A glutamate on one helix of the target is the landmark of this site: in the starting antibody Fv, histidine, tryptophan and arginine side chains all converge on it. The target is a peptidase M1 alanyl aminopeptidase C-terminal domain-containing protein from Burkholderiales. All structures and binding effects described here are computed, and none has been measured.

Target sequence: MAVAIEHPAFKMNNPNRVRSVIHAFCLNNPASFHQADGSGYAFCAESVLALDPINPQVAARLARGLDRWRHFAQPYQGHMLSALKQVAACETLSADVKEVVSKALAS

Starting design: VH: QVQLVESGGGVVQPGRSLRLSCAASGFTFSDHHMHWVRQAPGKGLEWVAVIWRYGNAQYYTDSVKGRFTISRDNSKNTLYLQMNTLRAEDTAVYYCARASNNIKYGPLGGLDVWGKGTTVTVSS VL: DIQMTQSPSSLSASVGDRVTITCRASQSYRNTLNWYQQKPGKAPKLLIYAIDRLQSGVPSRFSGSGSGTDFTLTISSLQPEDFATYYCQQSNLFFLTFGGGTKVEIK

Predicted complex (target, then binder):
Amino acid sequence: MAVAIEHPAFKMNNPNRVRSVIHAFCLNNPASFHQADGSGYAFCAESVLALDPINPQVAARLARGLDRWRHFAQPYQGHMLSALKQVAACETLSADVKEVVSKALAS
Amino acid sequence: QVQLVESGGGVVQPGRSLRLSCAASGFTFSDHHMHWVRQAPGKGLEWVAVIWRYGNAQYYTDSVKGRFTISRDNSKNTLYLQMNTLRAEDTAVYYCARASNNIKYGPLGGLDVWGKGTTVTVSS
Amino acid sequence: DIQMTQSPSSLSASVGDRVTITCRASQSYRNTLNWYQQKPGKAPKLLIYAIDRLQSGVPSRFSGSGSGTDFTLTISSLQPEDFATYYCQQSNLFFLTFGGGTKVEIK
Repeated sequence: MAVAIEHPAFKMNNPNRVRSVIHAFCLNNPASFHQADGSGYAFCAESVLALDPINPQVAARLARGLDRWRHFAQPYQGHMLSALKQVAACETLSADVKEVVSKALAS
Repeated sequence: QVQLVESGGGVVQPGRSLRLSCAASGFTFSDHHMHWVRQAPGKGLEWVAVIWRYGNAQYYTDSVKGRFTISRDNSKNTLYLQMNTLRAEDTAVYYCARASNNIKYGPLGGLDVWGKGTTVTVSS
Repeated sequence: DIQMTQSPSSLSASVGDRVTITCRASQSYRNTLNWYQQKPGKAPKLLIYAIDRLQSGVPSRFSGSGSGTDFTLTISSLQPEDFATYYCQQSNLFFLTFGGGTKVEIK
């Protein structure tokens, strides 16, 4: 799996810096985010789920990185859909994230 | 039948290195984030590190940052902890722990499987 | 950084007693609080996750509750096998923090 960021480990002791790096990867780094194996989308989904209990508004913003999944060719489209479904399956999801993911899936 | 087995602990001098291994069996290793948690003699639990299920993200507690490296080999169902520049305060039992992948609760499912631990003693 | 204060640090109780252990977090995160049991010489065992959900195989005499920053583990009728040390744990993103532990001893 390839990550455009020089530090795939996200070597962070500060949760705020971790949030910033995740945001940059998912929203501002299309070459690394859009991997054919779907690993960037899976990372985004897991990050949304981990952040949602802490800051739902930021988690929802991250989830919007998957909104345009229908505009991508395979295999990207399928992997983006899987990531959205992973987030949507969480029963403890905040209203903020649930709204974003539900809209993305409904279109 | 789900099992985690740590190895590689021992007695070492300060400044030396050790590499711990954790062999996983009975479950799909690549579906789970994996953690190291340590416990100094007579003390409580201290979280050390996590590695994401794909191996593409790792996070550490402050006291080990820059000295310890967590890694995994999903083809061998094995988790590793490389411990460099060991200090007396690193003396502990080191546990390998599996993060739950409970789809209903996401990351809220806790550490649902633990190994028996391997002991690291750093004596001055 | 999350700091967890667990109280009491130890307690003595008899079989059949109702036991209450408290955990206070320095920050309030939604549904991120877990409880573990550890017997001497053994690895910890997950008891409760997401504040109040029983892990599979855990007896119903264990229950969790709480909100905001204050959380409680309750054992409704203490059994001989319940003499152990109990830890609370909270997550900030992927960073975990354990409480200091509460040792439950036989009276």

Antibody residues are labelled HC (heavy chain) or LC (light chain) and numbered sequentially along each chain, not by an antibody scheme.

## Trial 1: HC Tyr54

Swapping HC Tyr54 to Ser, in CDR-H2, is predicted to make binding far worse. The tyrosine ring rests against target Ala42, and with serine the complex cannot be modelled reliably. A small polar side chain probably cannot cover this nonpolar spot. The starting sequence remains the working design.

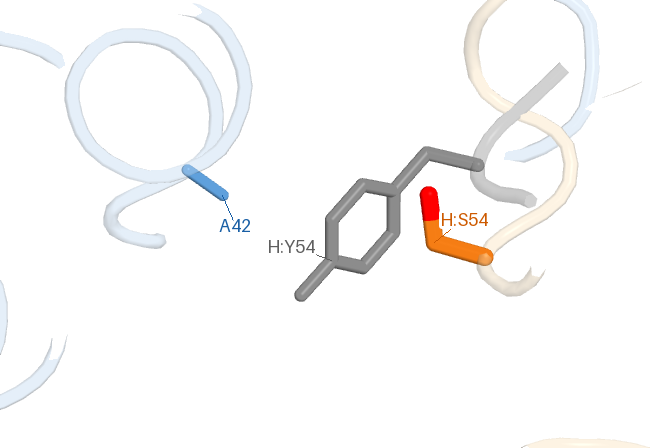
HC Tyr54 to Ser beside target Ala42, with the old side chain in gray, the new one in orange and the target in blue. In every panel, a dashed line is a polar contact in that particular model; the text counts only contacts that most of the models share.

## Trial 2: HC Pro107

The calculation favors HC Pro107 to Gly, in CDR-H3. Proline lies against target Leu49, whereas glycine makes no lasting contact, so the contacts do not explain the gain. A more flexible backbone may let the loop settle better. The swap is carried forward.

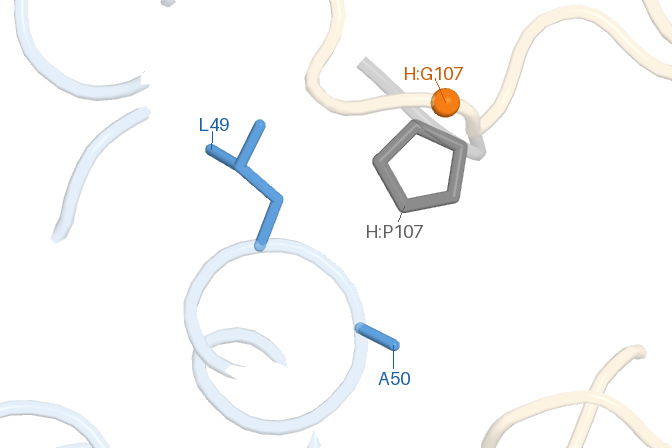
HC Pro107 to Gly, with target Leu49 and Ala50.

## Trial 3: LC Asn92

With LC Asn92 to Tyr, in CDR-L3, predicted binding is about unchanged. Tyrosine keeps the contact with target Pro15, reaches target Ile54 and hydrogen-bonds to target Asn16. Meanwhile, the hydrogen bond from HC His33 to target Glu46 becomes a simple packing contact, which may offset those gains. The swap is not kept.

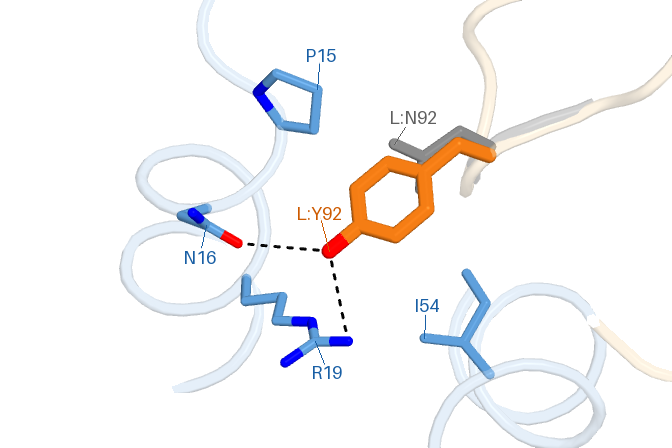
LC Asn92 to Tyr among target Pro15, Asn16, Arg19 and Ile54.

## Trial 4: HC Tyr59 and LC Arg30

Together, HC Tyr59 to His and LC Arg30 to Ile are expected to give a far weaker binder. HC Tyr59, in CDR-H2, covers target Phe10 and Val18. LC Arg30, in CDR-L1, forms a salt bridge with target Asp52 and hydrogen-bonds to the backbone of target Asp52 and Thr92, which an isoleucine side chain cannot do. The variant has no dependable bound model, and neither swap can be blamed alone. Both are dropped.

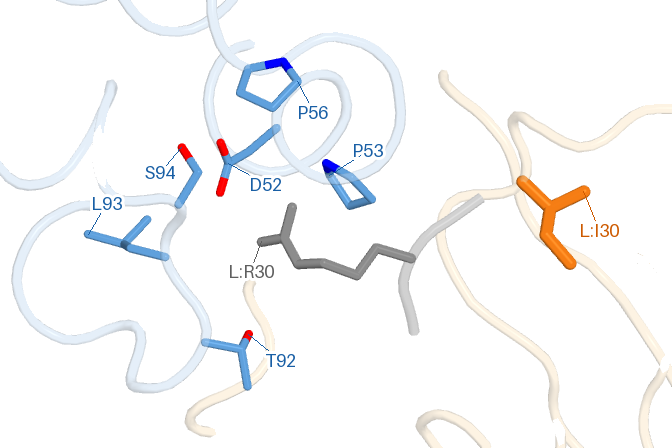
LC Arg30 to Ile, overlaid on the earlier design's pose, near target Asp52, Pro53 and Thr92.

## Trial 5: HC His33

HC His33 to Lys, in CDR-H1, is disfavored by the calculation. Histidine hydrogen-bonds to target Glu46, while lysine only grazes it despite its complementary charge. LC Arg30 also loses its backbone hydrogen bond with target Pro53, and LC Phe94 parts from target Ala50. Geometry seems to matter more than charge here, and the histidine stays.

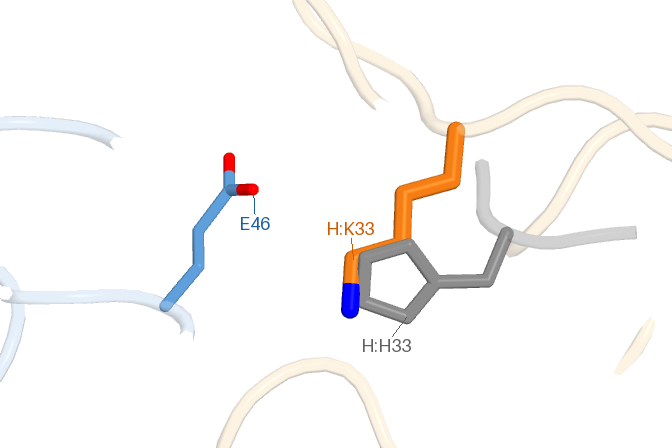
HC His33 to Lys next to target Glu46.

## Trial 6: LC Arg30 and LC Leu93

The variant with LC Arg30 to His and LC Leu93 to Gln is predicted to bind far worse. Histidine, shorter and mostly neutral, is unlikely to preserve the salt bridge to target Asp52. Glutamine puts a polar group where the CDR-L3 leucine meets target Val18, Ala50, Leu51 and Ile54. Either swap could contribute, but the modelled complex is too uncertain to show new contacts. Neither is kept.

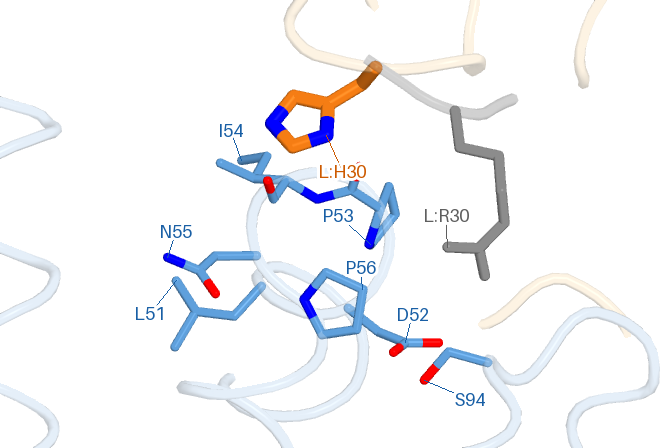
LC Arg30 to His, superimposed on the earlier design's pose, with target Asp52, Pro53 and Ser94.

## Trial 7: HC Asn56 and HC Tyr59

The calculation strongly disfavors HC Asn56 to Ser combined with HC Tyr59 to Lys. The asparagine only brushes target Ile5 and Phe10, while the tyrosine sits against target Phe10 and Val18. A charge on that nonpolar patch is a plausible cause, though the swaps are not separated and the variant's placement is uncertain. The working design stands.

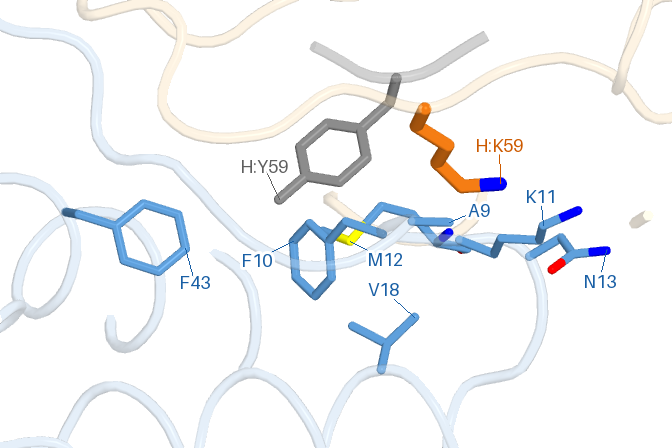
HC Tyr59 to Lys, with target Phe10, Met12 and Val18.

## Trial 8: LC Leu93

A weaker binder is expected from LC Leu93 to Trp. Tryptophan keeps target Ala50 but trades target Val18, Leu51 and Ile54 for Met12 and Ser47. HC His33 loses its hydrogen bond to target Glu46, and target Pro53 loses both its backbone bond with LC Arg30 and its contact with LC Thr32. The bulky ring may push the surrounding interface out of position. It is not adopted.

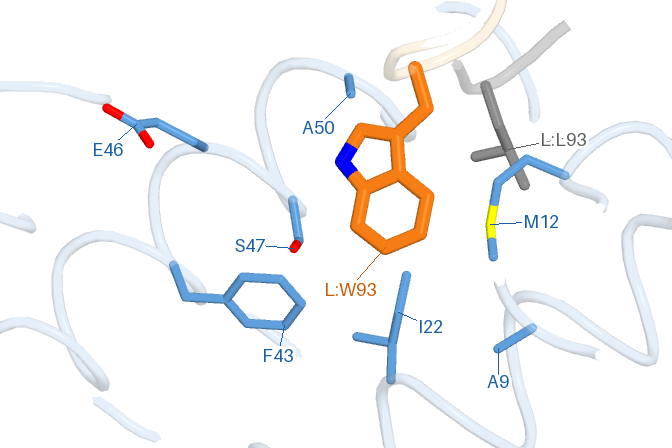
LC Leu93 to Trp near target Met12, Ser47 and Ala50.

## Trial 9: HC Gly55

With HC Gly55 to Leu, in CDR-H2, the antibody is predicted to bind better. Glycine has no persistent contact, but leucine nestles against target Phe25, Ser39 and Phe43. Neighboring HC Tyr54 also gains contact with target Phe43 and Glu46. Burying a nonpolar side chain against aromatic rings likely explains the gain, and the swap joins the working design.

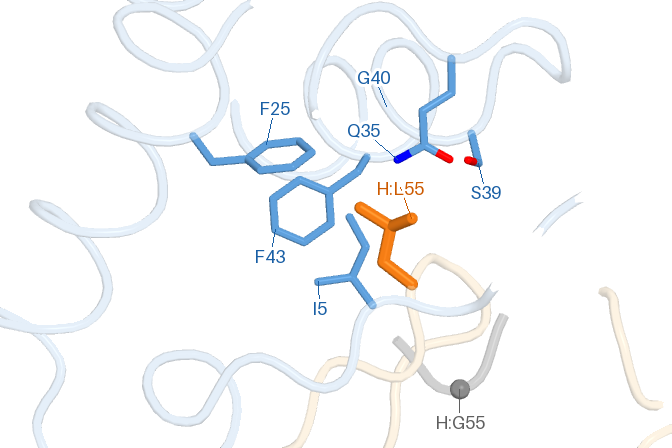
HC Gly55 to Leu, with the old binder laid onto the new pose, beside target Phe25, Ser39 and Phe43.

## Trial 10: HC Gln58

HC Gln58 to Glu, in CDR-H2, leaves expected binding much the same. Glutamine pairs its backbone with those of target Phe10 and Met12 and leans on target Lys11. Glutamate keeps all but the bond to target Met12, and forms no salt bridge with the lysine. Reliance on backbone bonds may explain the tolerance. Glutamine stays.

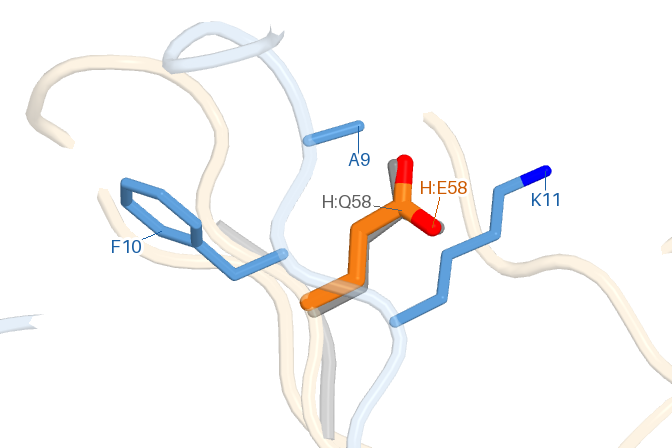
HC Gln58 to Glu alongside target Ala9, Phe10 and Lys11.

## Trial 11: LC Leu93

LC Leu93 to Gly is favored by the calculation. Leucine contacts target Val18, Ala50 and Leu51, whereas glycine merely skims target Ala50 and Ile54. HC Leu108 also leaves target Pro53. In return, HC Trp52 reaches target Ala50, LC Phe94 reaches target Leu51, and HC Gly106 gains a backbone hydrogen bond to target Thr92. Removing bulk may let other residues close in, which fits the tryptophan result. The glycine is kept.

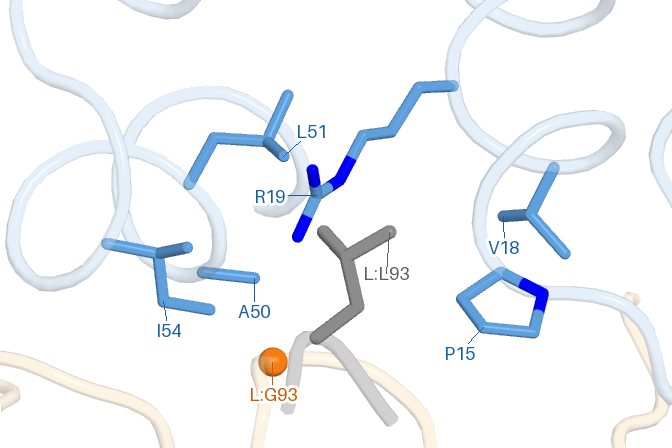
LC Leu93 to Gly, with target Val18, Ala50, Leu51 and Ile54.

## Trial 12: HC Tyr59 and LC Gly93

Pairing HC Tyr59 to Asn with LC Gly93 to Arg is expected to yield a much weaker binder. Asparagine retains the tyrosine's contact with target Met12 but not with target Val18. Arginine gains a salt bridge to target Glu46 and lies along target Leu49 and Ala50. However, HC Trp52 loses target Ala50, HC Tyr54 loses target Phe43, and HC Gly106 loses its bond to target Thr92. The missing ring, renewed crowding or both may outweigh the salt bridge. The pair is discarded.

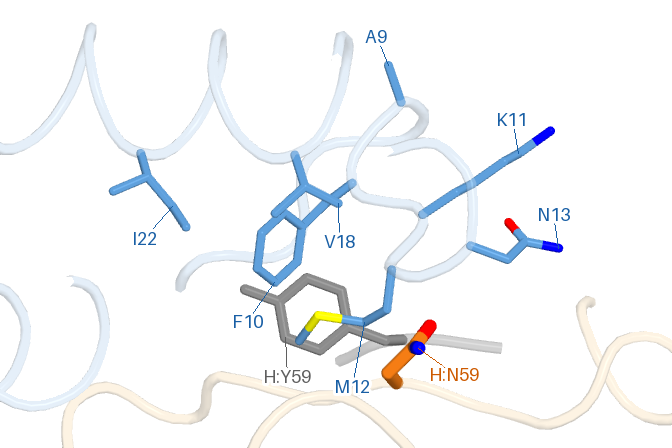
HC Tyr59 to Asn near target Phe10, Met12 and Val18.

## Trial 13: HC Gly109

The calculation is essentially indifferent to HC Gly109 to Ser, in CDR-H3. Neither residue holds a contact with the target. Nearby, HC Leu108 regains target Pro53, while HC Ile103 leaves target Leu49 and HC Gly106 gives up its bond to target Thr92. These shifts may cancel out. The working design is unchanged.

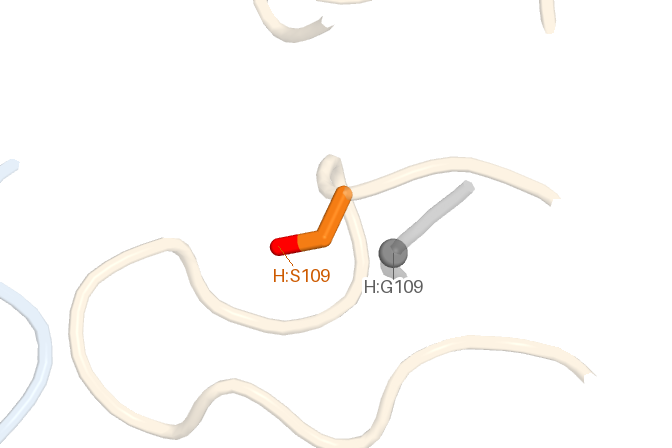
HC Gly109 to Ser, with no target residue close enough to be drawn.

## Trial 14: HC Leu108 and HC Gly109

The design carrying HC Leu108 to Phe and HC Gly109 to Ser is predicted to bind better. Leucine lightly touches target Ala50, and neither new residue engages the target consistently. The backbone bonds from HC Gly106 to target Thr92 and from LC Arg30 to target Pro53 disappear, as does the contact of LC Phe95 with target Met12, so the contacts do not account for the gain. Since serine alone is neutral, phenylalanine seems to be needed, perhaps shaping CDR-H3 alone or with the serine. Both swaps are carried forward.

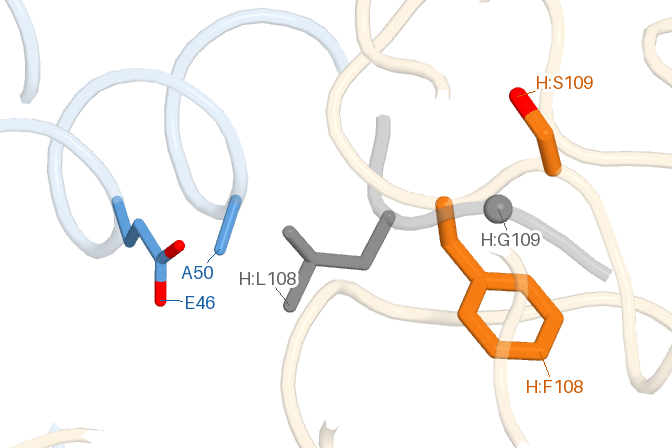
HC Leu108 to Phe and HC Gly109 to Ser, with target Glu46 and Ala50.

## Trial 15: LC Arg30 and LC Phe95

LC Arg30 to Met together with LC Phe95 to Trp is disfavored by the calculation. Methionine forfeits the arginine's polar bonds to target Asp52 and Thr92 and only grazes target Pro53. Tryptophan, in CDR-L3, keeps target Asn13, Pro15 and Val18 but loses target Asn14. HC Gln58, Tyr59 and Tyr60 also let go of target Met12. Either swap could be responsible, and neither is retained.

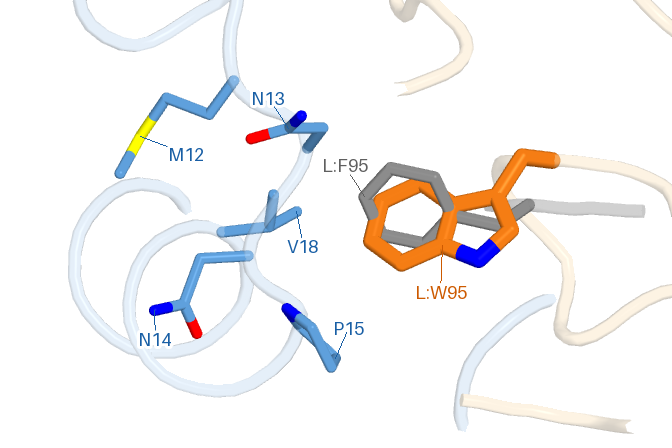
LC Phe95 to Trp among target Met12, Asn13, Asn14, Pro15 and Val18.

## Trial 16: HC Leu55 and LC Tyr29

Worse binding is predicted for HC Leu55 to Ala with LC Tyr29 to Lys. Alanine gives up target Phe25, Ser39 and Phe43 for a faint contact with target Ile5. Lysine, in CDR-L1, only brushes target Ile54, where the tyrosine ring rests. HC Tyr54 shifts from target Phe43 and Glu46 to target Ser39, whose backbone now bonds to HC Asn56, and HC His33 loses its hydrogen bond to target Glu46. Reduced nonpolar packing at either site could explain the result. Both swaps are dropped.

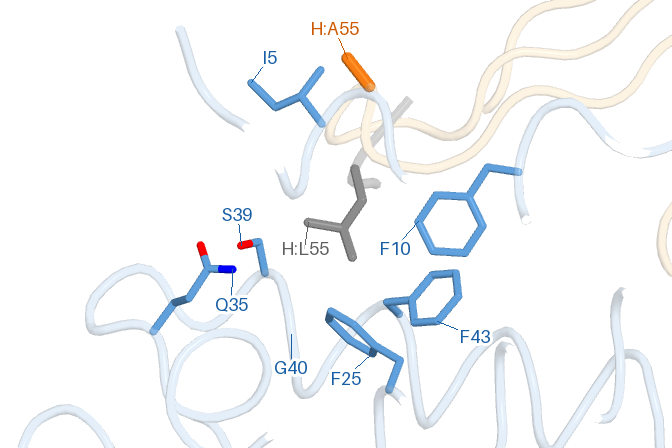
HC Leu55 to Ala, with target Ile5, Phe25, Ser39 and Phe43.

## The resulting design

The best design is that of trial 14, which is predicted to bind far better than the start and has a confidently modelled interface. It carries HC Gly55 to Leu, HC Pro107 to Gly, HC Leu108 to Phe, HC Gly109 to Ser and LC Leu93 to Gly.

Final design: VH: QVQLVESGGGVVQPGRSLRLSCAASGFTFSDHHMHWVRQAPGKGLEWVAVIWRYLNAQYYTDSVKGRFTISRDNSKNTLYLQMNTLRAEDTAVYYCARASNNIKYGGFSGLDVWGKGTTVTVSS VL: DIQMTQSPSSLSASVGDRVTITCRASQSYRNTLNWYQQKPGKAPKLLIYAIDRLQSGVPSRFSGSGSGTDFTLTISSLQPEDFATYYCQQSNGFFLTFGGGTKVEIK

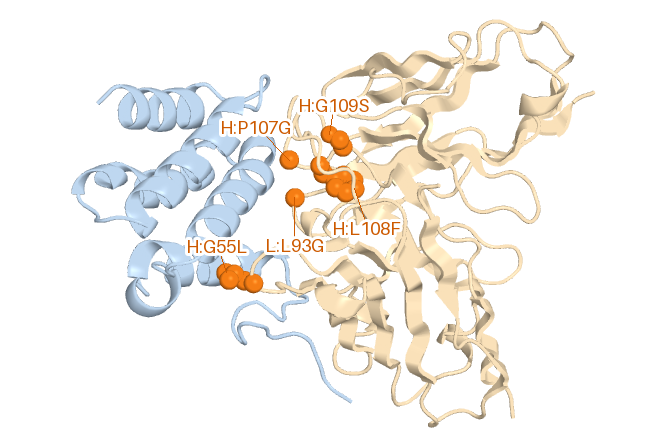
The whole final complex, with the target in pale blue, the binder in pale orange and side chains that differ from the start as orange spheres.

## What the target wants

The predictions favor nonpolar cover around target Phe25, Ala42 and Phe43, supplied by HC Trp52, Tyr54 and Leu55. Beside it, target Glu46 takes a hydrogen bond from HC His33 and a salt bridge from HC Arg53. They also appear to favor an aromatic ring at HC 59, over target Met12 and Val18, and arginine at LC 30, facing target Asp52, although both positions are changed only in paired swaps. The modelled interface further rests on backbone pairing by HC Gln58 and Tyr60, the rings of LC Phe94 and Phe95 around target Val18, and a salt bridge from HC Lys104 to target Glu91.

Glycine is favored at LC 93 and HC 107, as is the Phe-Ser pair at HC 108 and 109, despite little direct contact. The calculations argue against bulk at LC 93, serine at HC 54 and lysine at HC 33, and against any new contact that comes at the cost of the surrounding fit.